The target is the bacterial non-heme ferritin of Staphylococcus aureus.

Target sequence: LSKNLLEALNDQMNHEYFAAHAYMAMAAYCDKESYEGFANFFIQQAKEERFHGQKIYNYINDRGAHAEFRAVSAPKIDFSSILETFKDSLSQEQEVTRRFYNLSEIARQDKDYATISFLNWFLDEQVEEESMFETHINYLTRIGDDSNALYLYEKELGARTFDEE

Starting minibinder: NKYSPDLARYRAEAEAALRRYGGDDPLRGLLQRVLQMISEEEANPPDDELFAEIEFFLRIARLFIRAL

Computed backbone of the complex, before any changes:
Amino acid sequence: LSKNLLEALNDQMNHEYFAAHAYMAMAAYCDKESYEGFANFFIQQAKEERFHGQKIYNYINDRGAHAEFRAVSAPKIDFSSILETFKDSLSQEQEVTRRFYNLSEIARQDKDYATISFLNWFLDEQVEEESMFETHINYLTRIGDDSNALYLYEKELGARTFDEE
Amino acid sequence: NKYSPDLARYRAEAEAALRRYGGDDPLRGLLQRVLQMISEEEANPPDDELFAEIEFFLRIARLFIRAL
């Protein structure tokens, strides 16, 4: 690994743990507002982000380099609505996508084909993550203030479980 | 109303769902709202936005029923 690529990988690894922290803050907001189904949805998302961090950790070790854990910022904790948590989640995933594009460009410049191959999993994952949040935002927007539809949609999302694949 | 054939179909679907699943309070309430919106659309000139809402809320009901 080049020095620049290793630093970018470590920065991204730590950002994945920050993302998990941010999703737990969203879960806490949902629980405080008595939306336990949405809270569980975000808890499972946080588990996925920790899994993403672990994947990068494992790859740095597989390349014989040093994985470095660093301080993570406090996440946003106040939201105006359930819909805002989902909109902020999409924004967060879009930033992660941009970060992986930057990683991919560094790996390309270095001709580090192993890292290019490793990063493809995350690029595919980000397409799915953005699509998921776009769909939920569309549904929640159209549901609006209908409490029956919101309850039913919350039950649907609250059935989520963490899958490592 | 240009939507009348669709509305008749949706009404039959919502009424059947109420008979079969109407014991679930949130689902019952949603299906009753869908039926009310269908009646409103039938009673007035075509309203594209109301028709889209009927289709959307019926879709929400279907998601929940599929998960039962």

All structures and binding outcomes here are computed predictions, and none comes from an experiment.

The first variant changes the binder's aspartate 25 to tyrosine and leucine 27 to tryptophan. Both sit in helix 2, where they graze the target's Asn148 and Leu152, respectively. Predicted affinity decreases sharply, and the starting design remains the running best. No reliable complex emerges; perhaps this edge cannot accommodate both large rings.

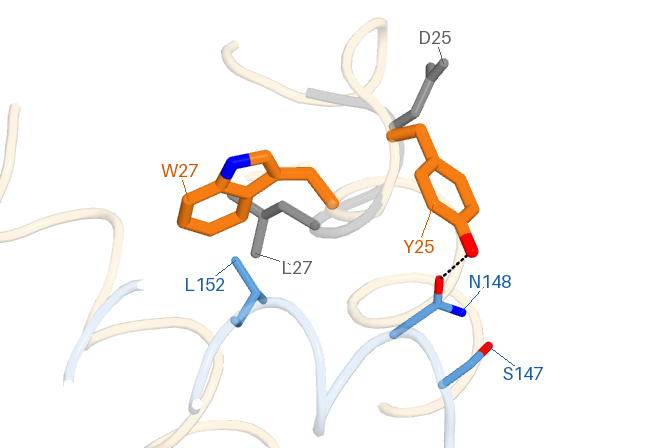
Aspartate 25 to tyrosine and leucine 27 to tryptophan, with old side chains gray, new ones orange, and the target's Ser147, Asn148 and Leu152 blue. Dashes in these pictures mark polar contacts in a single prediction; a bond that most other predictions lack is treated as absent in the text.

Next come proline 26 to serine, leucine 30 to serine and phenylalanine 64 to tryptophan. All three original residues lean on the target's Leu152, with the proline also reaching Tyr151 and the phenylalanine Lys155. The predicted effect is strongly negative. The binder cannot be placed with confidence, possibly because the small, polar serines offer too little hydrophobic surface.

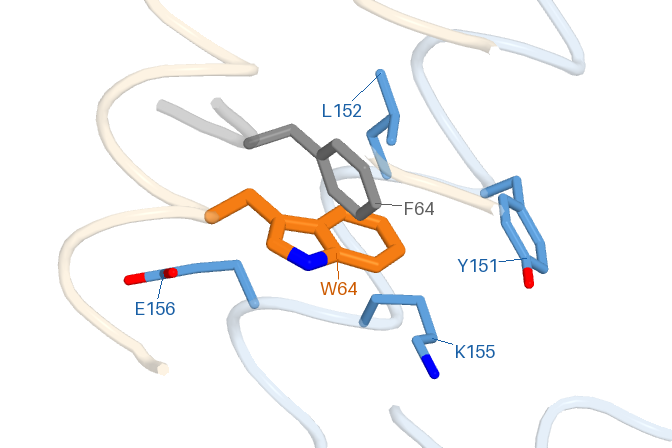
Phenylalanine 64 to tryptophan, beside the target's Leu152, Lys155 and Glu156.

Proline 26 to asparagine, leucine 27 to methionine and alanine 52 to glutamine follow. The proline rests against the target's Tyr151 and Leu152, while the leucine skims Leu152 and the alanine Arg142. This variant comes out ahead in the prediction and becomes the running best. Asn26 keeps the packing and hydrogen-bonds to the target's Asn148, flexible Met27 settles against Leu152, and the binder's Leu63 meets the target's Tyr139. Gln52 adds little contact, so the helix 2 mutations seem the likelier contributors, though none is isolated.

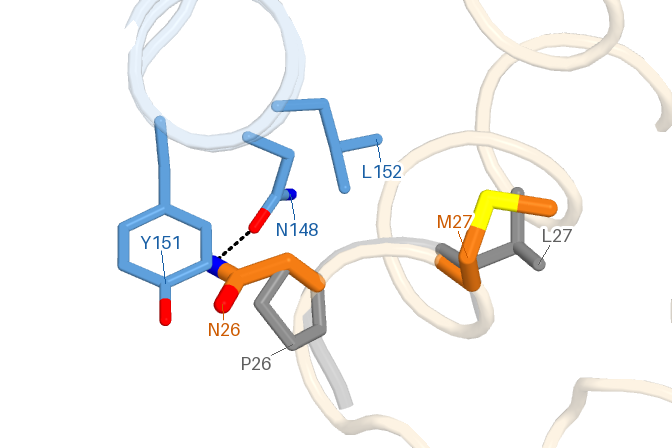
Proline 26 to asparagine and leucine 27 to methionine, with the target's Asn148, Tyr151 and Leu152.

On that background, leucine 30 goes to tyrosine, glutamine 52 to aspartate and phenylalanine 64 to tyrosine. On the target, the leucine covers Ala149 and Leu152, the glutamine brushes Arg142, and the phenylalanine meets Leu152 and Lys155. Predicted affinity decreases. Asp52 forms a salt bridge with the target's Arg142 and both tyrosines extend their packing, but the binder's Asn26 loses its hold on Asn148 and Leu152, and Phe57 leaves Ala149. The new contacts may come at the expense of better ones.

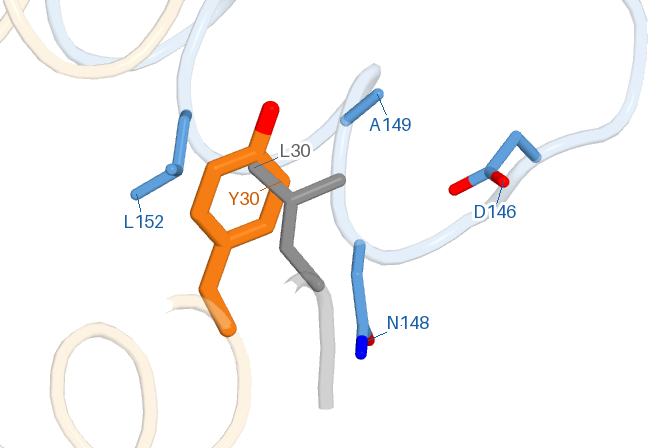
Leucine 30 to tyrosine, among the target's Asn148, Ala149 and Leu152.

Another variant combines methionine 27 to tyrosine, arginine 33 to leucine and phenylalanine 57 to methionine. The methionine touches the target's Leu152, the arginine pairs with Asp146, and the phenylalanine lies across Ile143, Asp146 and Ala149. It is expected to be a much weaker binder. There is no dependable structure to inspect, but losing the central aromatic ring is a plausible cause.

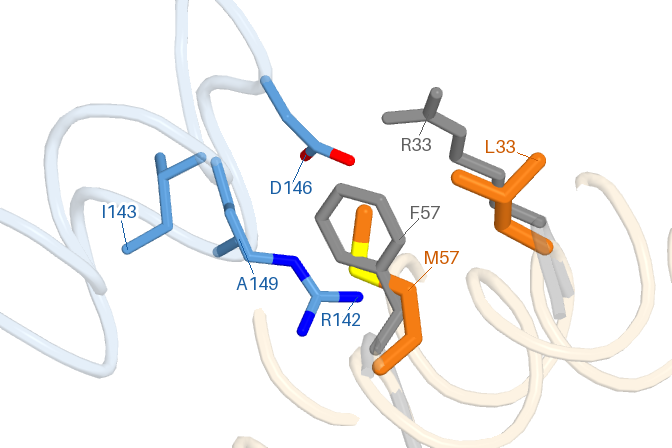
Phenylalanine 57 to methionine and arginine 33 to leucine, near the target's Ile143, Asp146 and Ala149.

Asparagine 26 to phenylalanine and methionine 27 to tryptophan replace the residues facing the target's Asn148, Tyr151 and Leu152, while phenylalanine 57 to aspartate replaces the ring over Ile143, Asp146 and Ala149. The prediction puts this variant far behind. No convincing binding mode appears. A carboxylate would probably be ill suited to a hydrophobic patch beside the target's acidic Asp146.

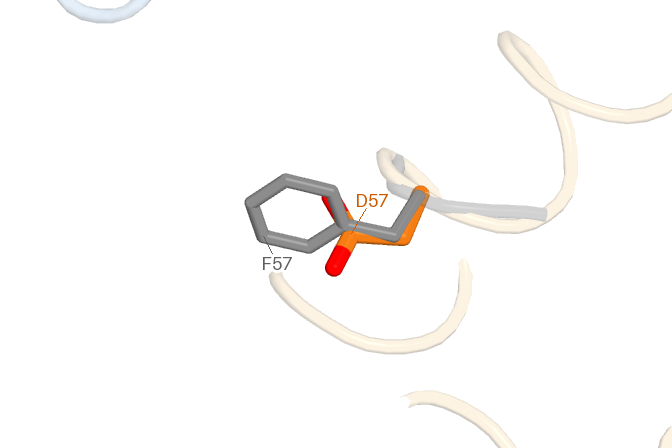
Phenylalanine 57 to aspartate, with the old binder superimposed on the new pose.

Asparagine 26 to tyrosine is paired with phenylalanine 56 to valine. The asparagine hydrogen-bonds to the target's Asn148, and the phenylalanine, in helix 3, spans Tyr139, Arg142 and Ile143. The predicted effect is negative. The binder shifts, with Tyr26 bonding to the target's Asp146, while its Met27 and Leu30 both leave the target's Leu152. That lost packing may outweigh the polar contacts gained.

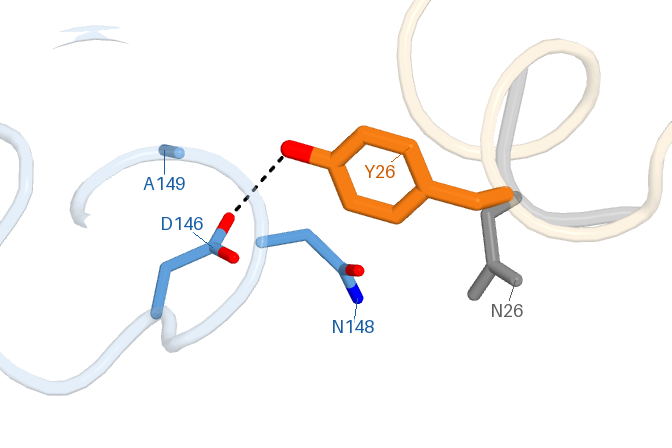
Asparagine 26 to tyrosine near the target's Asp146, Asn148 and Ala149, with the old binder overlaid on the new pose.

Asparagine 26 to tyrosine returns with leucine 30 to tyrosine and phenylalanine 57 to lysine. Together, the original residues cover the target from Ile143 through Ala149 to Leu152. A weaker binder is expected. Its placement is uncertain, but burying a charge where Phe57 sits is likely to be costly, and the tyrosines may add crowding.

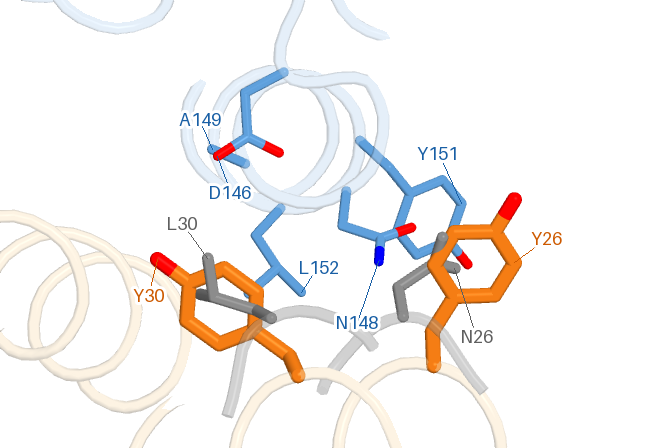
Leucine 30 and asparagine 26 to tyrosine, with the target's Asn148, Ala149, Tyr151 and Leu152.

Phenylalanine 56 to valine now accompanies alanine 67 to histidine. The ring contacts the target's Tyr139, Arg142 and Ile143, and the alanine scarcely reaches Glu156. Predicted affinity probably decreases, so the running best stands. His67 hydrogen-bonds to the target's Glu156, and the binder's Glu49 and Gln52 engage Arg142, but Val56 falls short of Ile143 and Asn26 loses its bond to Asn148. These mixed changes offer no clear explanation.

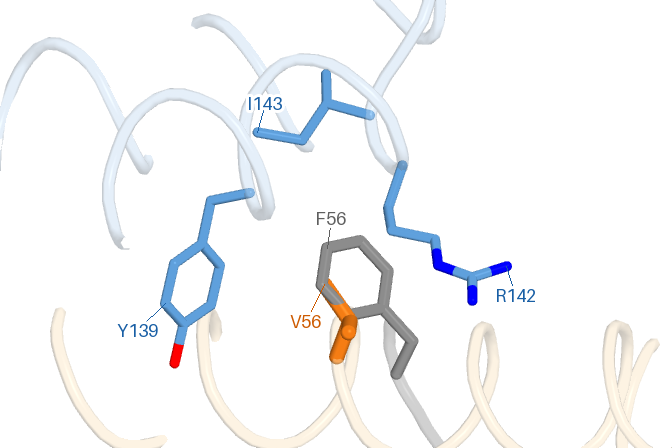
Phenylalanine 56 to valine, facing the target's Tyr139, Arg142 and Ile143.

The next variant pairs glutamate 53 to aspartate with phenylalanine 56 to valine. The glutamate has no stable partner, while the ring lies against the target's Tyr139, Arg142 and Ile143. Predicted affinity increases greatly, making this the running best. The binder's Asp53 and Glu49 both form salt bridges with the target's Arg142, and Gln52 hydrogen-bonds to it, although Arg33 loses its bridge to Asp146. Since the valine brings no predicted gain in its earlier pairings, the shorter acid probably matters, perhaps using room that the valine opens.

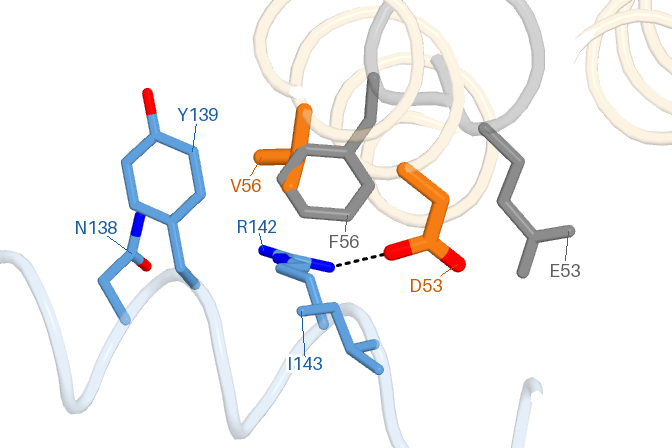
Phenylalanine 56 to valine and glutamate 53 to aspartate, with the target's Tyr139, Arg142 and Ile143.

From there, glycine 29 goes to serine and isoleucine 60 to phenylalanine. The glycine just brushes the target's Asn148, and the isoleucine nestles against Tyr139 and Ile143. This variant falls far behind in the prediction. It has no well-defined pose; either enlargement could hold the helices away from the target.

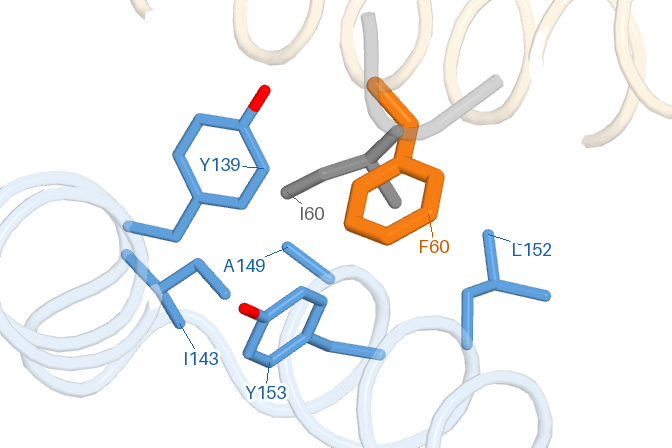
Isoleucine 60 to phenylalanine, among the target's Tyr139, Ile143, Leu152 and Tyr153.

Asparagine 26 to proline, aspartate 53 to asparagine and arginine 59 to aspartate come together. On the target, the original asparagine touches Tyr151 and Leu152, the aspartate pairs with Arg142, and the arginine rests on Tyr139. The predicted effect is large and negative. Pro26 retains the packing and Asp59 hydrogen-bonds to the target's Tyr139, but Asn53 offers Arg142 a hydrogen bond in place of a salt bridge. The missing charge is the leading suspect.

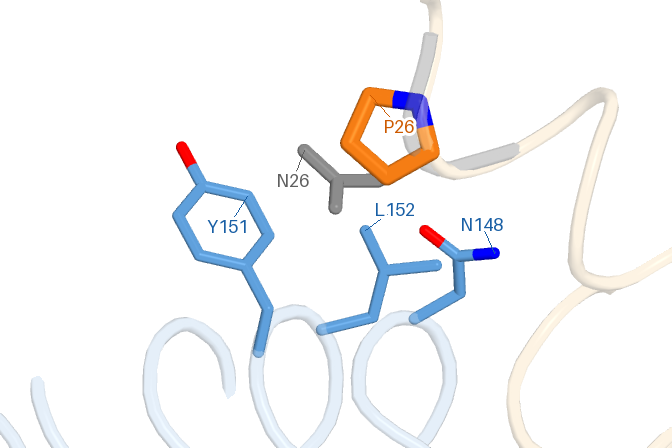
Asparagine 26 to proline, beside the target's Asn148, Tyr151 and Leu152.

Aspartate 53 to lysine reverses the charge paired with the target's Arg142, and phenylalanine 64 to isoleucine replaces the ring on Leu152 and Lys155. Predicted affinity decreases. Lys53 hardly meets the target's Arg142, and Ile64 keeps only Leu152. Trading a salt bridge for like charges is the likely cost.

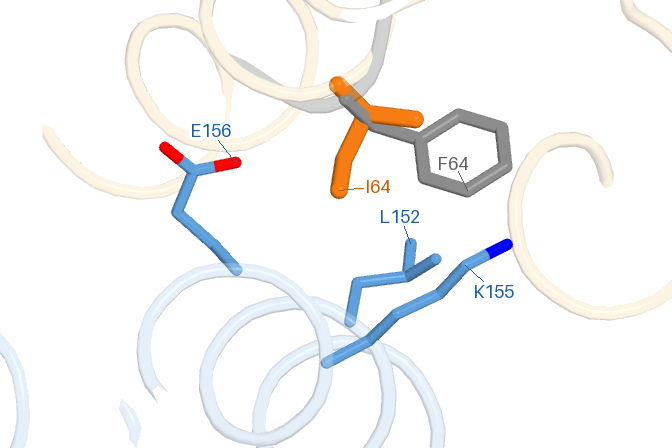
Phenylalanine 64 to isoleucine, near the target's Leu152, Lys155 and Glu156.

Asparagine 26 to proline is then combined with glutamine 52 to alanine and leucine 63 to arginine. The asparagine lies on the target's Tyr151 and Leu152, the glutamine bonds to Arg142, and the leucine now contacts Tyr153 and Glu156. A far weaker binder is expected. Without a trustworthy complex, contacts cannot explain why.

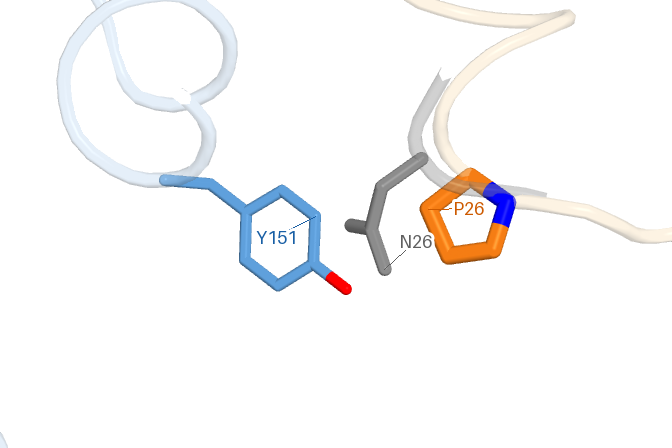
Asparagine 26 to proline by the target's Tyr151, with the old binder superimposed on the new pose.

Glutamine 52 to alanine and leucine 63 to arginine recur, replacing the same contacts, alongside phenylalanine 64 to alanine, which removes the ring from the target's Leu152 and Lys155. The predicted effect is positive, and all three mutations enter the running best. Arg63 forms a salt bridge with the target's Glu156 and a hydrogen bond with Tyr139, and the binder's Ile60 gains Tyr153. Both alanines make only marginal contact. A smaller neighbor may let the arginine settle, although this variant also differs from the previous one in keeping Asn26.

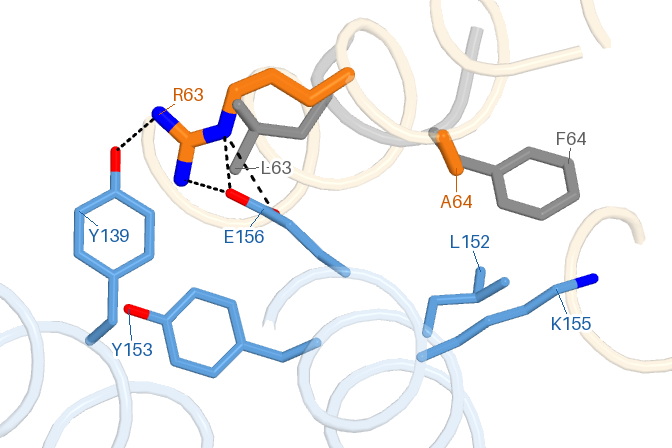
Leucine 63 to arginine and phenylalanine 64 to alanine, with the target's Tyr139, Leu152, Tyr153 and Glu156.

Aspartate 24 to histidine, asparagine 26 to proline and methionine 27 to leucine follow. The aspartate sits in a loop without a steady partner, the asparagine meets the target's Tyr151 and Leu152, and the methionine now only skims Leu152. The variant comes out behind in the prediction. Pro26 preserves the packing, while His24 and Leu27 graze the target's Leu152. Farther away, the binder's Ile60 loses Leu152 and Arg63 its bond to Tyr139, but the cause remains unclear.

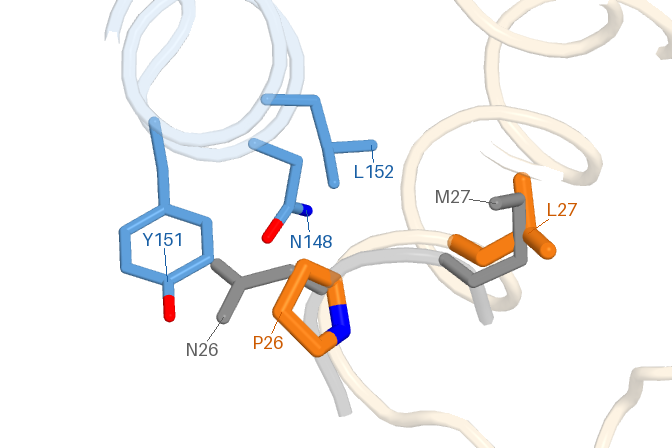
Asparagine 26 to proline and methionine 27 to leucine, facing the target's Asn148, Tyr151 and Leu152.

Asparagine 26 to proline is paired with arginine 59 to aspartate. The asparagine rests on the target's Tyr151 and Leu152, and the arginine by now hardly reaches Tyr139. Predicted affinity is essentially unchanged, and the running best stays. Pro26 packs similarly and Asp59 hydrogen-bonds to the target's Tyr139, while the binder's Ile60 and Arg63 lose the same contacts as in the previous variant. Tolerance of this pair suggests that aspartate 53 to asparagine drives the large loss when all three are combined, though the backgrounds differ.

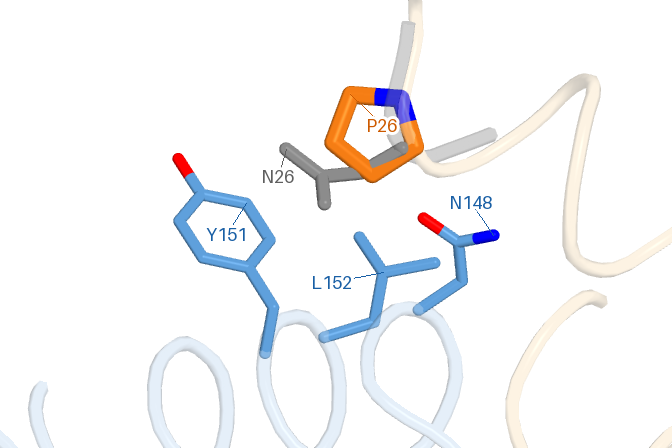
Asparagine 26 to proline, with the target's Asn148, Tyr151 and Leu152.

The best design overall carries Asn26, Met27, Asp53, Val56, Arg63 and Ala64, with position 52 back at alanine. It has a confidently modelled interface and is expected to be a much stronger binder than the start.

Its sequence: NKYSPDLARYRAEAEAALRRYGGDDNMRGLLQRVLQMISEEEANPPDDELFADIEVFLRIARRAIRAL

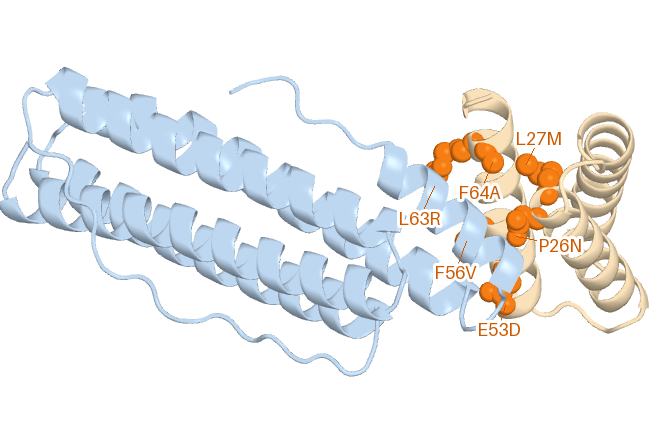
The whole final complex, with the target pale blue, the binder pale orange and side chains that differ from the start as orange spheres.

The predictions favor a hydrophobic center flanked by complementary charges. In the center, the binder's aliphatic Leu30 and Ile60 and aromatic Phe57 cover the target's Ile143, Ala149 and Leu152. On one flank, the target's Arg142 wants acids, supplied by Asp53 and Glu49, with compact Val56 alongside. On the other, the target's Glu156 and Tyr139 suit an arginine at binder position 63, favored here together with alanines at 52 and 64. Position 26 suits a modest side chain against the target's Tyr151 and Leu152, either asparagine or, in some settings, proline.

The predictions disfavor a neutral or positive residue at 53, loss of the ring at 57, serine at 30, and aromatic bulk at 26, 27, 30 or 60. Each of these appears only alongside other mutations, so they are best read as patterns to avoid rather than as separately established effects.